# Reading a minibinder's interface with cyclic pyranopterin monophosphate synthase

Our starting design is an 83-residue minibinder that lays a beta sheet against a helical surface of its target, bacterial cyclic pyranopterin monophosphate synthase. Every structure and binding outcome here is computed, and none is measured.

The target: MSGLTHFDAAGHAHMVDVGGKQETQRIAIARGTIRMLPATFALIRDGKAKKGDVLGVARIAAIQGAKRTADLIPLCHPLALTRVAVDFELDDALPGVHCVVQVETFGRTGVEMEALTAVQVGLLTVYDMCKAVDRGMVITDVSVREKRGGKSGDWKAEDVAG

The starting binder: DVLDALERSGIALDIDGVVFRPAEAEPLGAGDEWRLFSQTHRGRRYTILAVKLSDRRARFFVADEQDTTKLRVADQDLTPFLQ

The predicted pose of the binder on its target:
Amino acid sequence: MSGLTHFDAAGHAHMVDVGGKQETQRIAIARGTIRMLPATFALIRDGKAKKGDVLGVARIAAIQGAKRTADLIPLCHPLALTRVAVDFELDDALPGVHCVVQVETFGRTGVEMEALTAVQVGLLTVYDMCKAVDRGMVITDVSVREKRGGKSGDWKAEDVAG
Amino acid sequence: DVLDALERSGIALDIDGVVFRPAEAEPLGAGDEWRLFSQTHRGRRYTILAVKLSDRRARFFVADEQDTTKLRVADQDLTPFLQ
């Protein structure tokens, strides 16, 4: 039943009218992955890419990405975020790095886009900092994992890579 | 290098209401055009990223680890600290 929320019946884009929704706590969690060569992974893992702490820089970038989402995604409204939590998980088997971002607000609109944007910007920053040694890195599997609050209620993604 | 000036003693920078003192901060990482620090003051922990803009200027990002929605960003003229 759900369809695209940013188009009218003729398929033209429009802003979502949120004037009738109540303000509530809204939470979204997104996750994404950057796959890389084993040598690149080792540089990140050891915290000693010869240029320093890549993940520390990427965390700052992810926070900025969440806050700047309305500047980038034309139909997203500016939101006053109440929490942005960024975690990186090292995965030896890929090898690669997972970025997990939780975003929270109190408002009329969910924060899935802010969480997704933060993940992408965090992972883009890892790519940018390591590209001199690994241009072949791949950002993949960026998705909303969980959302809570709002009229449509809570939702949690099933593990697809399980 | 403009970012090397941050390693000299006696520097204090006011970044949108947060005073950053590199000599009191823990260096977390560095690259050719960036430096990353942790600074604790009165129990609050800040992560500070300095990014080179020119031979005389840098952009600072300051994240309060207890409230990351308060990311502060300000450009600073480091000329007074260069030799």

In the middle, binder Thr47, Leu49 and Phe61 gather around target Ile60, while binder Leu71 lies farther along the same helix. On one flank, binder Trp34 and Leu36 meet the region around target Asp53. On the other, a binder loop carrying Thr68 and Thr69 reaches a target strand. All mutations are in the binder, and each mutant is compared with the current lead, initially this design.

## The sheet and its neighbouring loop

Leu28 only grazes target Asp53. Does changing leucine 28 to glutamine make binding tighter or looser?

Far looser, the prediction says. The mutant has no reliable placement on the target, and so faint an original contact does not explain why.

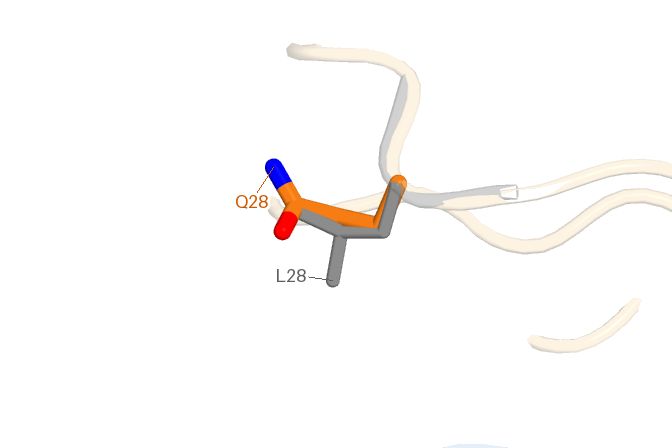
Leucine 28 to glutamine is overlaid on the earlier pose, with the old side chain gray and the new one orange; target residues, blue in close-ups, are too distant to appear. The close-ups each come from a single predicted structure, whose polar contacts are dashed; the discussion ignores those that don't recur across predictions.

Leu71 rests against target Ile63, Gln64 and Lys67. What is your call on leucine 71 to isoleucine: keep, cut or indifferent?

Cut, as predicted binding worsens. Ile71 loses target Lys67, and binder Thr68 slips off target Ile63. Branching nearer the backbone probably fits this stretch of helix less well.

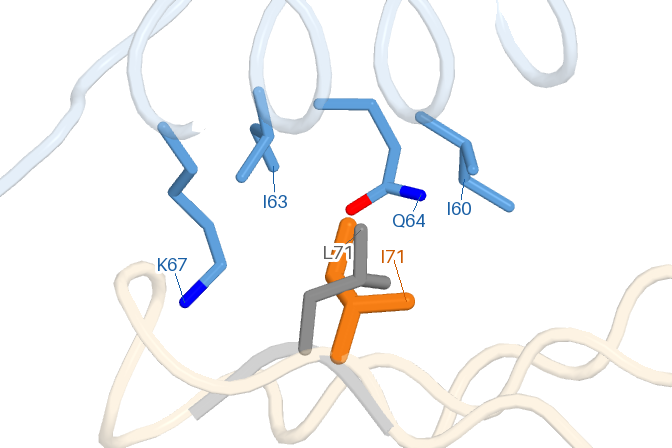
Leucine 71 to isoleucine, with target Ile60, Ile63, Gln64 and Lys67.

Leu28 brushes target Asp53, while Trp34 covers target Gly52, Asp53, Val57 and Met129. Does pairing leucine 28 to phenylalanine with tryptophan 34 to serine make the binder less effective?

Yes, it is modelled as less effective, and it sits differently. Phe28 now meets target Lys67, Thr82 and Val84, bonding backbone to backbone with Val84, while Ser34 has no lasting contact. We cannot assign the loss to either mutation alone.

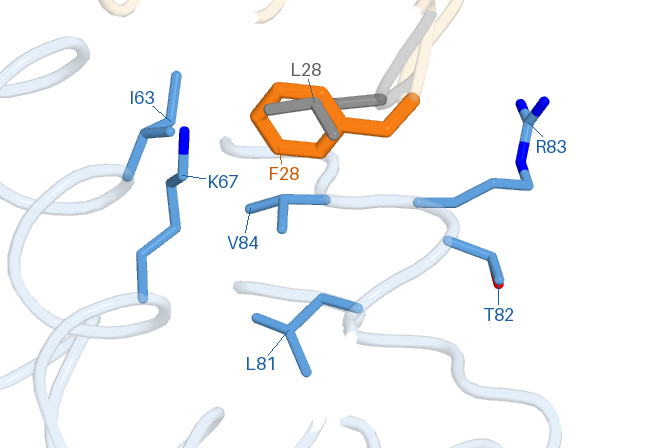
Leucine 28 to phenylalanine, with the old binder overlaid on the new pose near target Lys67, Thr82 and Val84.

Thr69 nestles against target Leu81, Thr82 and Arg83, and its backbone hydrogen-bonds to target Lys67. Will threonine 69 to tyrosine tighten or loosen the grip?

It loosens the predicted grip greatly, leaving no dependable pose. A large ring may simply not fit where the small threonine sits.

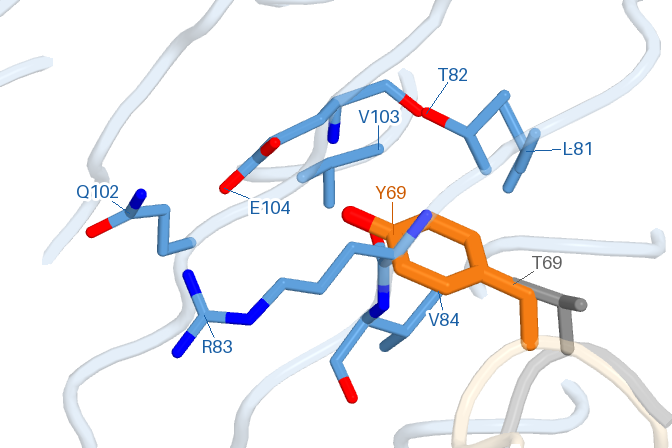
Threonine 69 to tyrosine, overlaid on the earlier pose near target Leu81, Thr82 and Arg83.

## Around target Ile60 and Ile63

Asp32 has no stable target contact, whereas Leu49 presses on target Val57 and Ile60. Would you keep, cut or shrug at aspartate 32 to glycine plus leucine 49 to isoleucine?

Cut: computed binding is much worse, and no convincing complex emerges. Glycine might slacken its loop, or isoleucine might fit poorly, but this mutant cannot separate the two.

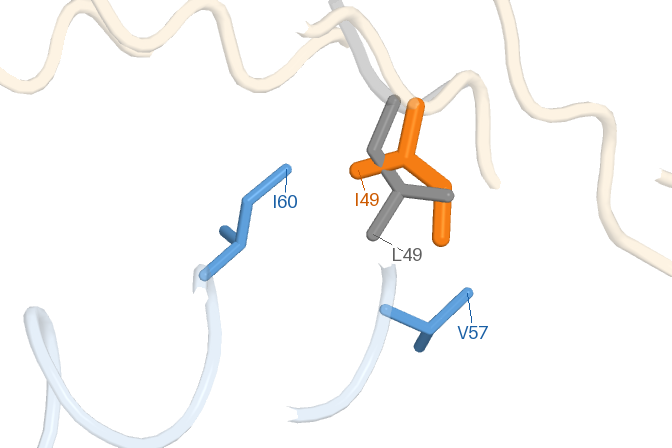
Leucine 49 to isoleucine, with target Val57 and Ile60.

Stay with Leu49 and its hydrophobic partners, target Val57 and Ile60. Does leucine 49 to glutamate, alone, impair the binder?

Yes, severely in the prediction, which settles on no trustworthy pose. Burying a carboxylate against hydrocarbon likely strips away its water without offering a polar partner.

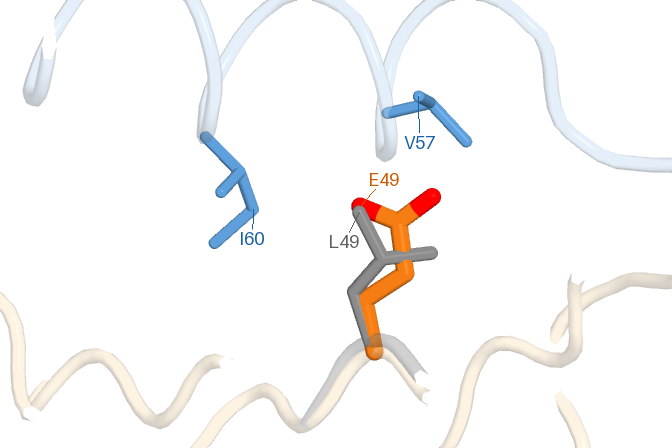
Leucine 49 to glutamate, overlaid on the earlier pose beside target Val57 and Ile60.

Thr68 touches target Ile63 and hydrogen-bonds to the backbone of target Val84. Is binding tighter or looser with threonine 68 to glutamine?

Neither: predicted binding is about the same, so the current lead stays. Gln68 still touches target Ile63 but bonds to the backbone of target Val86, and binder Leu28 gains backbone hydrogen bonds with target Gly52 and Asp53. The longer polar side chain seems to trade one anchor for a comparable one.

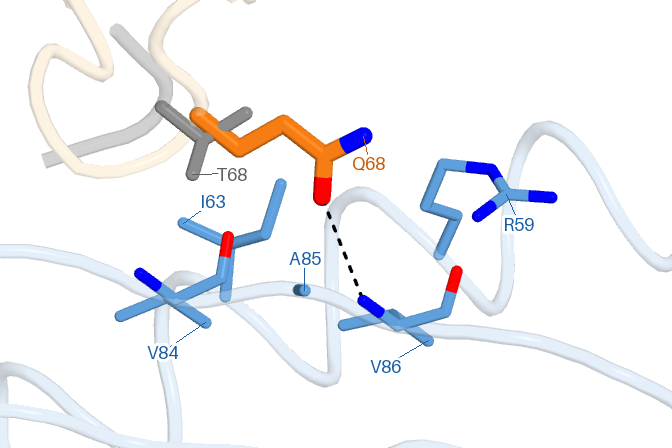
Threonine 68 to glutamine, with target Ile63, Val84 and Val86.

Binder Ala63 scarcely reaches target Ile60. Is alanine 63 to lysine one to keep, one to cut, or immaterial?

One to cut, since modelled binding falls sharply and the placement becomes uncertain. The likely trouble is a long, charged side chain facing a hydrophobic patch, with the target's positive Arg59 nearby.

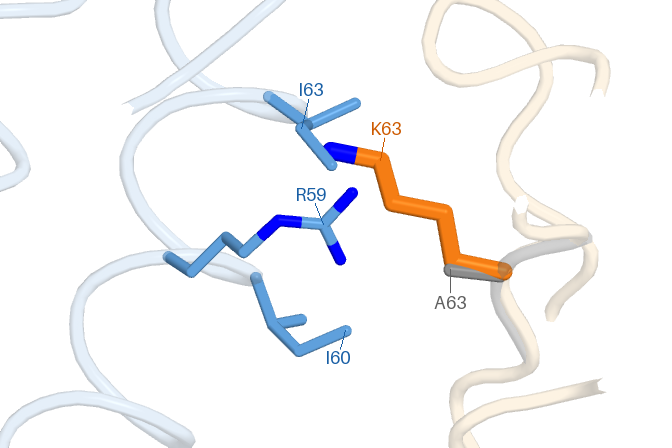
Alanine 63 to lysine, overlaid on the earlier pose beside target Arg59, Ile60 and Ile63.

Thr47 leans on target Ile60, and Thr68 engages target Ile63 and the Val84 backbone. Is the binder less effective with both threonine 47 to tyrosine and threonine 68 to tyrosine?

Yes, it is expected to bind less well. Tyr47 only skims target Ile60, while Tyr68 lies against target Arg59, Ile63 and Val84 without the hydrogen bond. Either loss could be responsible.

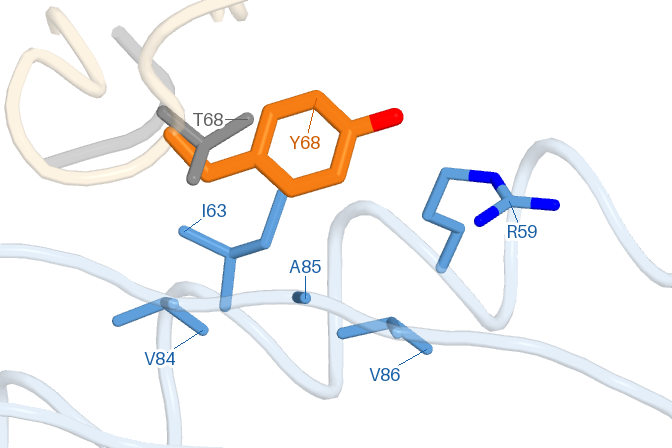
Threonine 68 to tyrosine, with target Arg59, Ile63 and Val84.

Return to Leu71, lying along target Ile63, Gln64 and Lys67. Does leucine 71 to asparagine give a firmer or a weaker hold?

A far weaker predicted hold, with no credible pose. Taken with the isoleucine mutant, this suggests that the site needs both leucine's hydrophobicity and its shape.

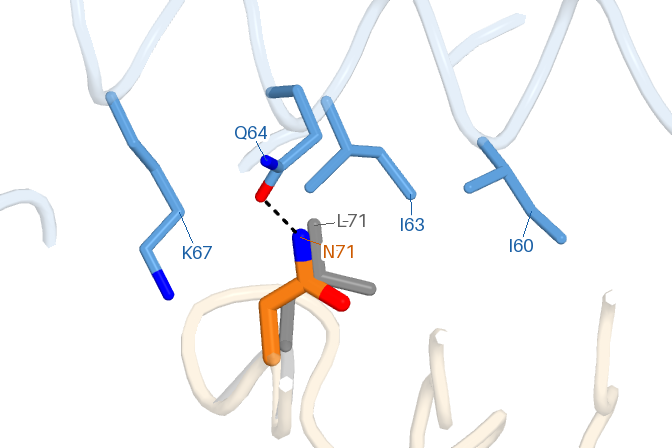
Leucine 71 to asparagine, with target Ile60, Ile63, Gln64 and Lys67.

Ile15 makes no sustained target contact, and binder Ala63 just brushes target Ile60. What is your verdict on isoleucine 15 to valine with alanine 63 to leucine?

Keep: predicted binding improves greatly, and this mutant becomes the current lead, carrying both mutations forward. Binder Leu63 fits against target Ile60 and Ile63, although binder Thr68 loses its contact with the latter. Val15 still has no regular target partner. Leucine plausibly fills a hydrophobic gap, but neither mutation is tested alone, so the credit remains unassigned.

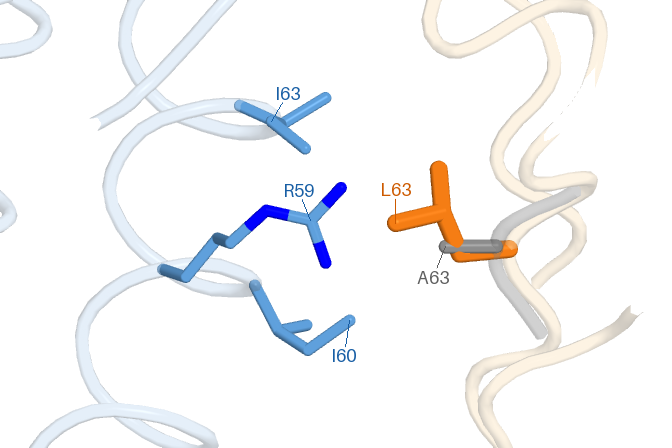
Alanine 63 to leucine, with target Arg59, Ile60 and Ile63.

## The flanks of the interface

In the current lead, Trp34 covers target Gly52, Val57 and Met129. Does tryptophan 34 to asparagine make the binder less effective?

No, it is predicted to be more effective, and this mutant takes over as the current lead. Asn34 hydrogen-bonds to the backbone of target Lys51. A backbone bond forms between binder Asp32 and target Lys50, while one between binder Ala30 and target Lys51 disappears. This target loop may suit a compact amide better than a bulky ring. The earlier serine came with another mutation and a different pose, so it says little about polarity here.

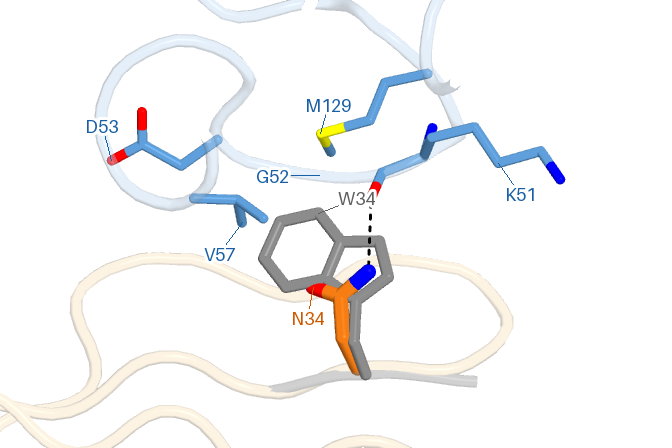
Tryptophan 34 to asparagine, with target Lys51, Gly52, Val57 and Met129.

Leu28 still grazes target Asp53, and Thr68 bonds to the target's Val84 backbone. Do leucine 28 to serine and threonine 68 to isoleucine together tighten or loosen binding?

They loosen it in the model. Ser28 holds no contact, and Ile68 touches target Ile63 and Val84 with a side chain that cannot hydrogen-bond. That loss may matter, as with tyrosine, though position 28 could also be responsible.

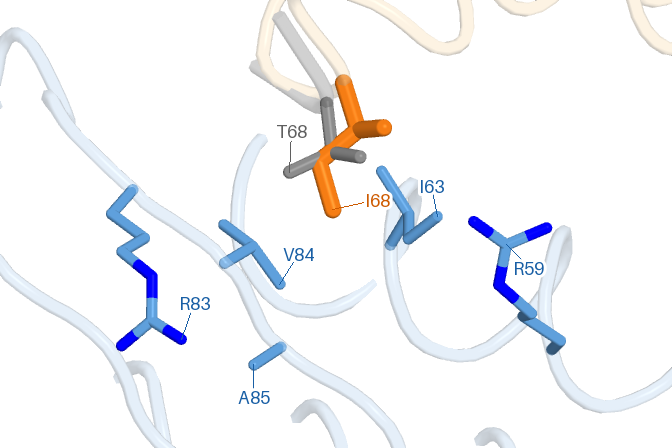
Threonine 68 to isoleucine, with target Ile63, Arg83 and Val84.

Binder Asp67 makes only glancing contact with target Thr82. Keep, cut or indifferent for aspartate 67 to serine?

Indifferent: computed binding is essentially flat, and the current lead retains aspartate. Ser67 has no persistent contact, suggesting that this side chain contributes little.

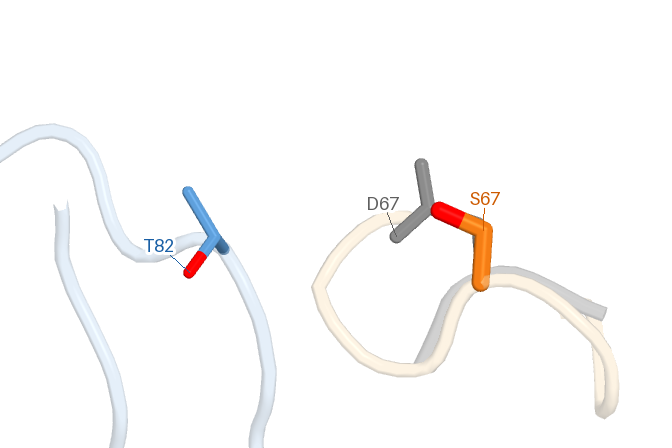
Aspartate 67 to serine, with target Thr82.

Leu28 skims target Asp53, while Leu36 sits against target Asp53 and Gly56. Does leucine 28 to lysine plus leucine 36 to histidine weaken the binder?

Yes, predicted binding weakens. His36 hydrogen-bonds to target Asp53 and still meets target Gly56, but Lys28 finds no steady partner. The new bond apparently fails to repay the loss of one or both leucines.

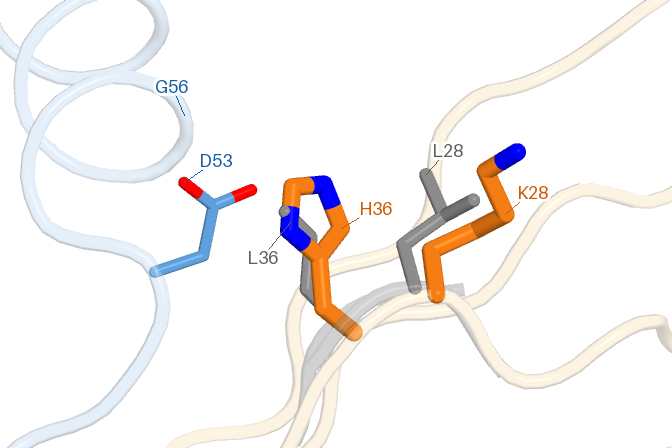
Leucine 36 to histidine and leucine 28 to lysine, with target Asp53 and Gly56.

## The whole interface

The best design combines isoleucine 15 to valine, tryptophan 34 to asparagine and alanine 63 to leucine. It is predicted to bind far better than the start, through a confidently modelled interface.

Its sequence: DVLDALERSGIALDVDGVVFRPAEAEPLGAGDENRLFSQTHRGRRYTILAVKLSDRRARFFVLDEQDTTKLRVADQDLTPFLQ

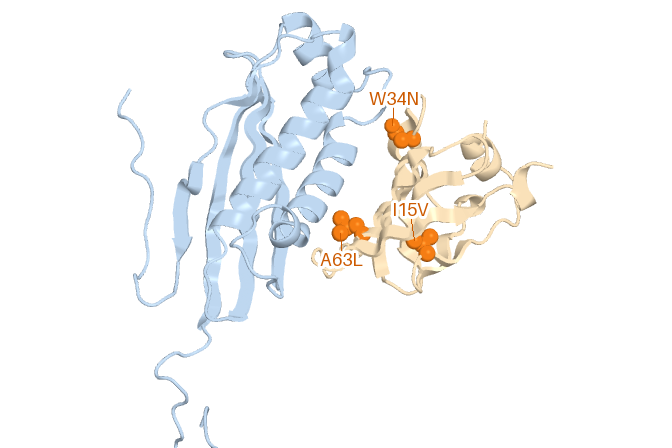
The final complex, with the target pale blue, the binder pale orange and side chains that differ from the start as orange spheres.

So what does this target want? The predictions favor a hydrophobic centre, with binder Leu49, Phe61, Leu63 and Leu71 covering target Val57, Ile60 and Ile63. Around it they favor polar links to the target's backbone: binder Asn34 to Lys51, the binder's Asp32 backbone to Lys50, and binder Thr68 to Val84, with glutamine serving about as well at 68. Binder Leu36 and the compact Thr69 pack the flanks, and binder Glu65 forms a salt bridge with target Arg59.

The predictions disfavor glutamate at binder position 49, lysine at 63, a bulky ring at 69, and a polar or differently branched residue at 71. They also argue for leaving binder Leu28 alone: every mutant replacing it fares worse, though only the glutamine mutant isolates the position.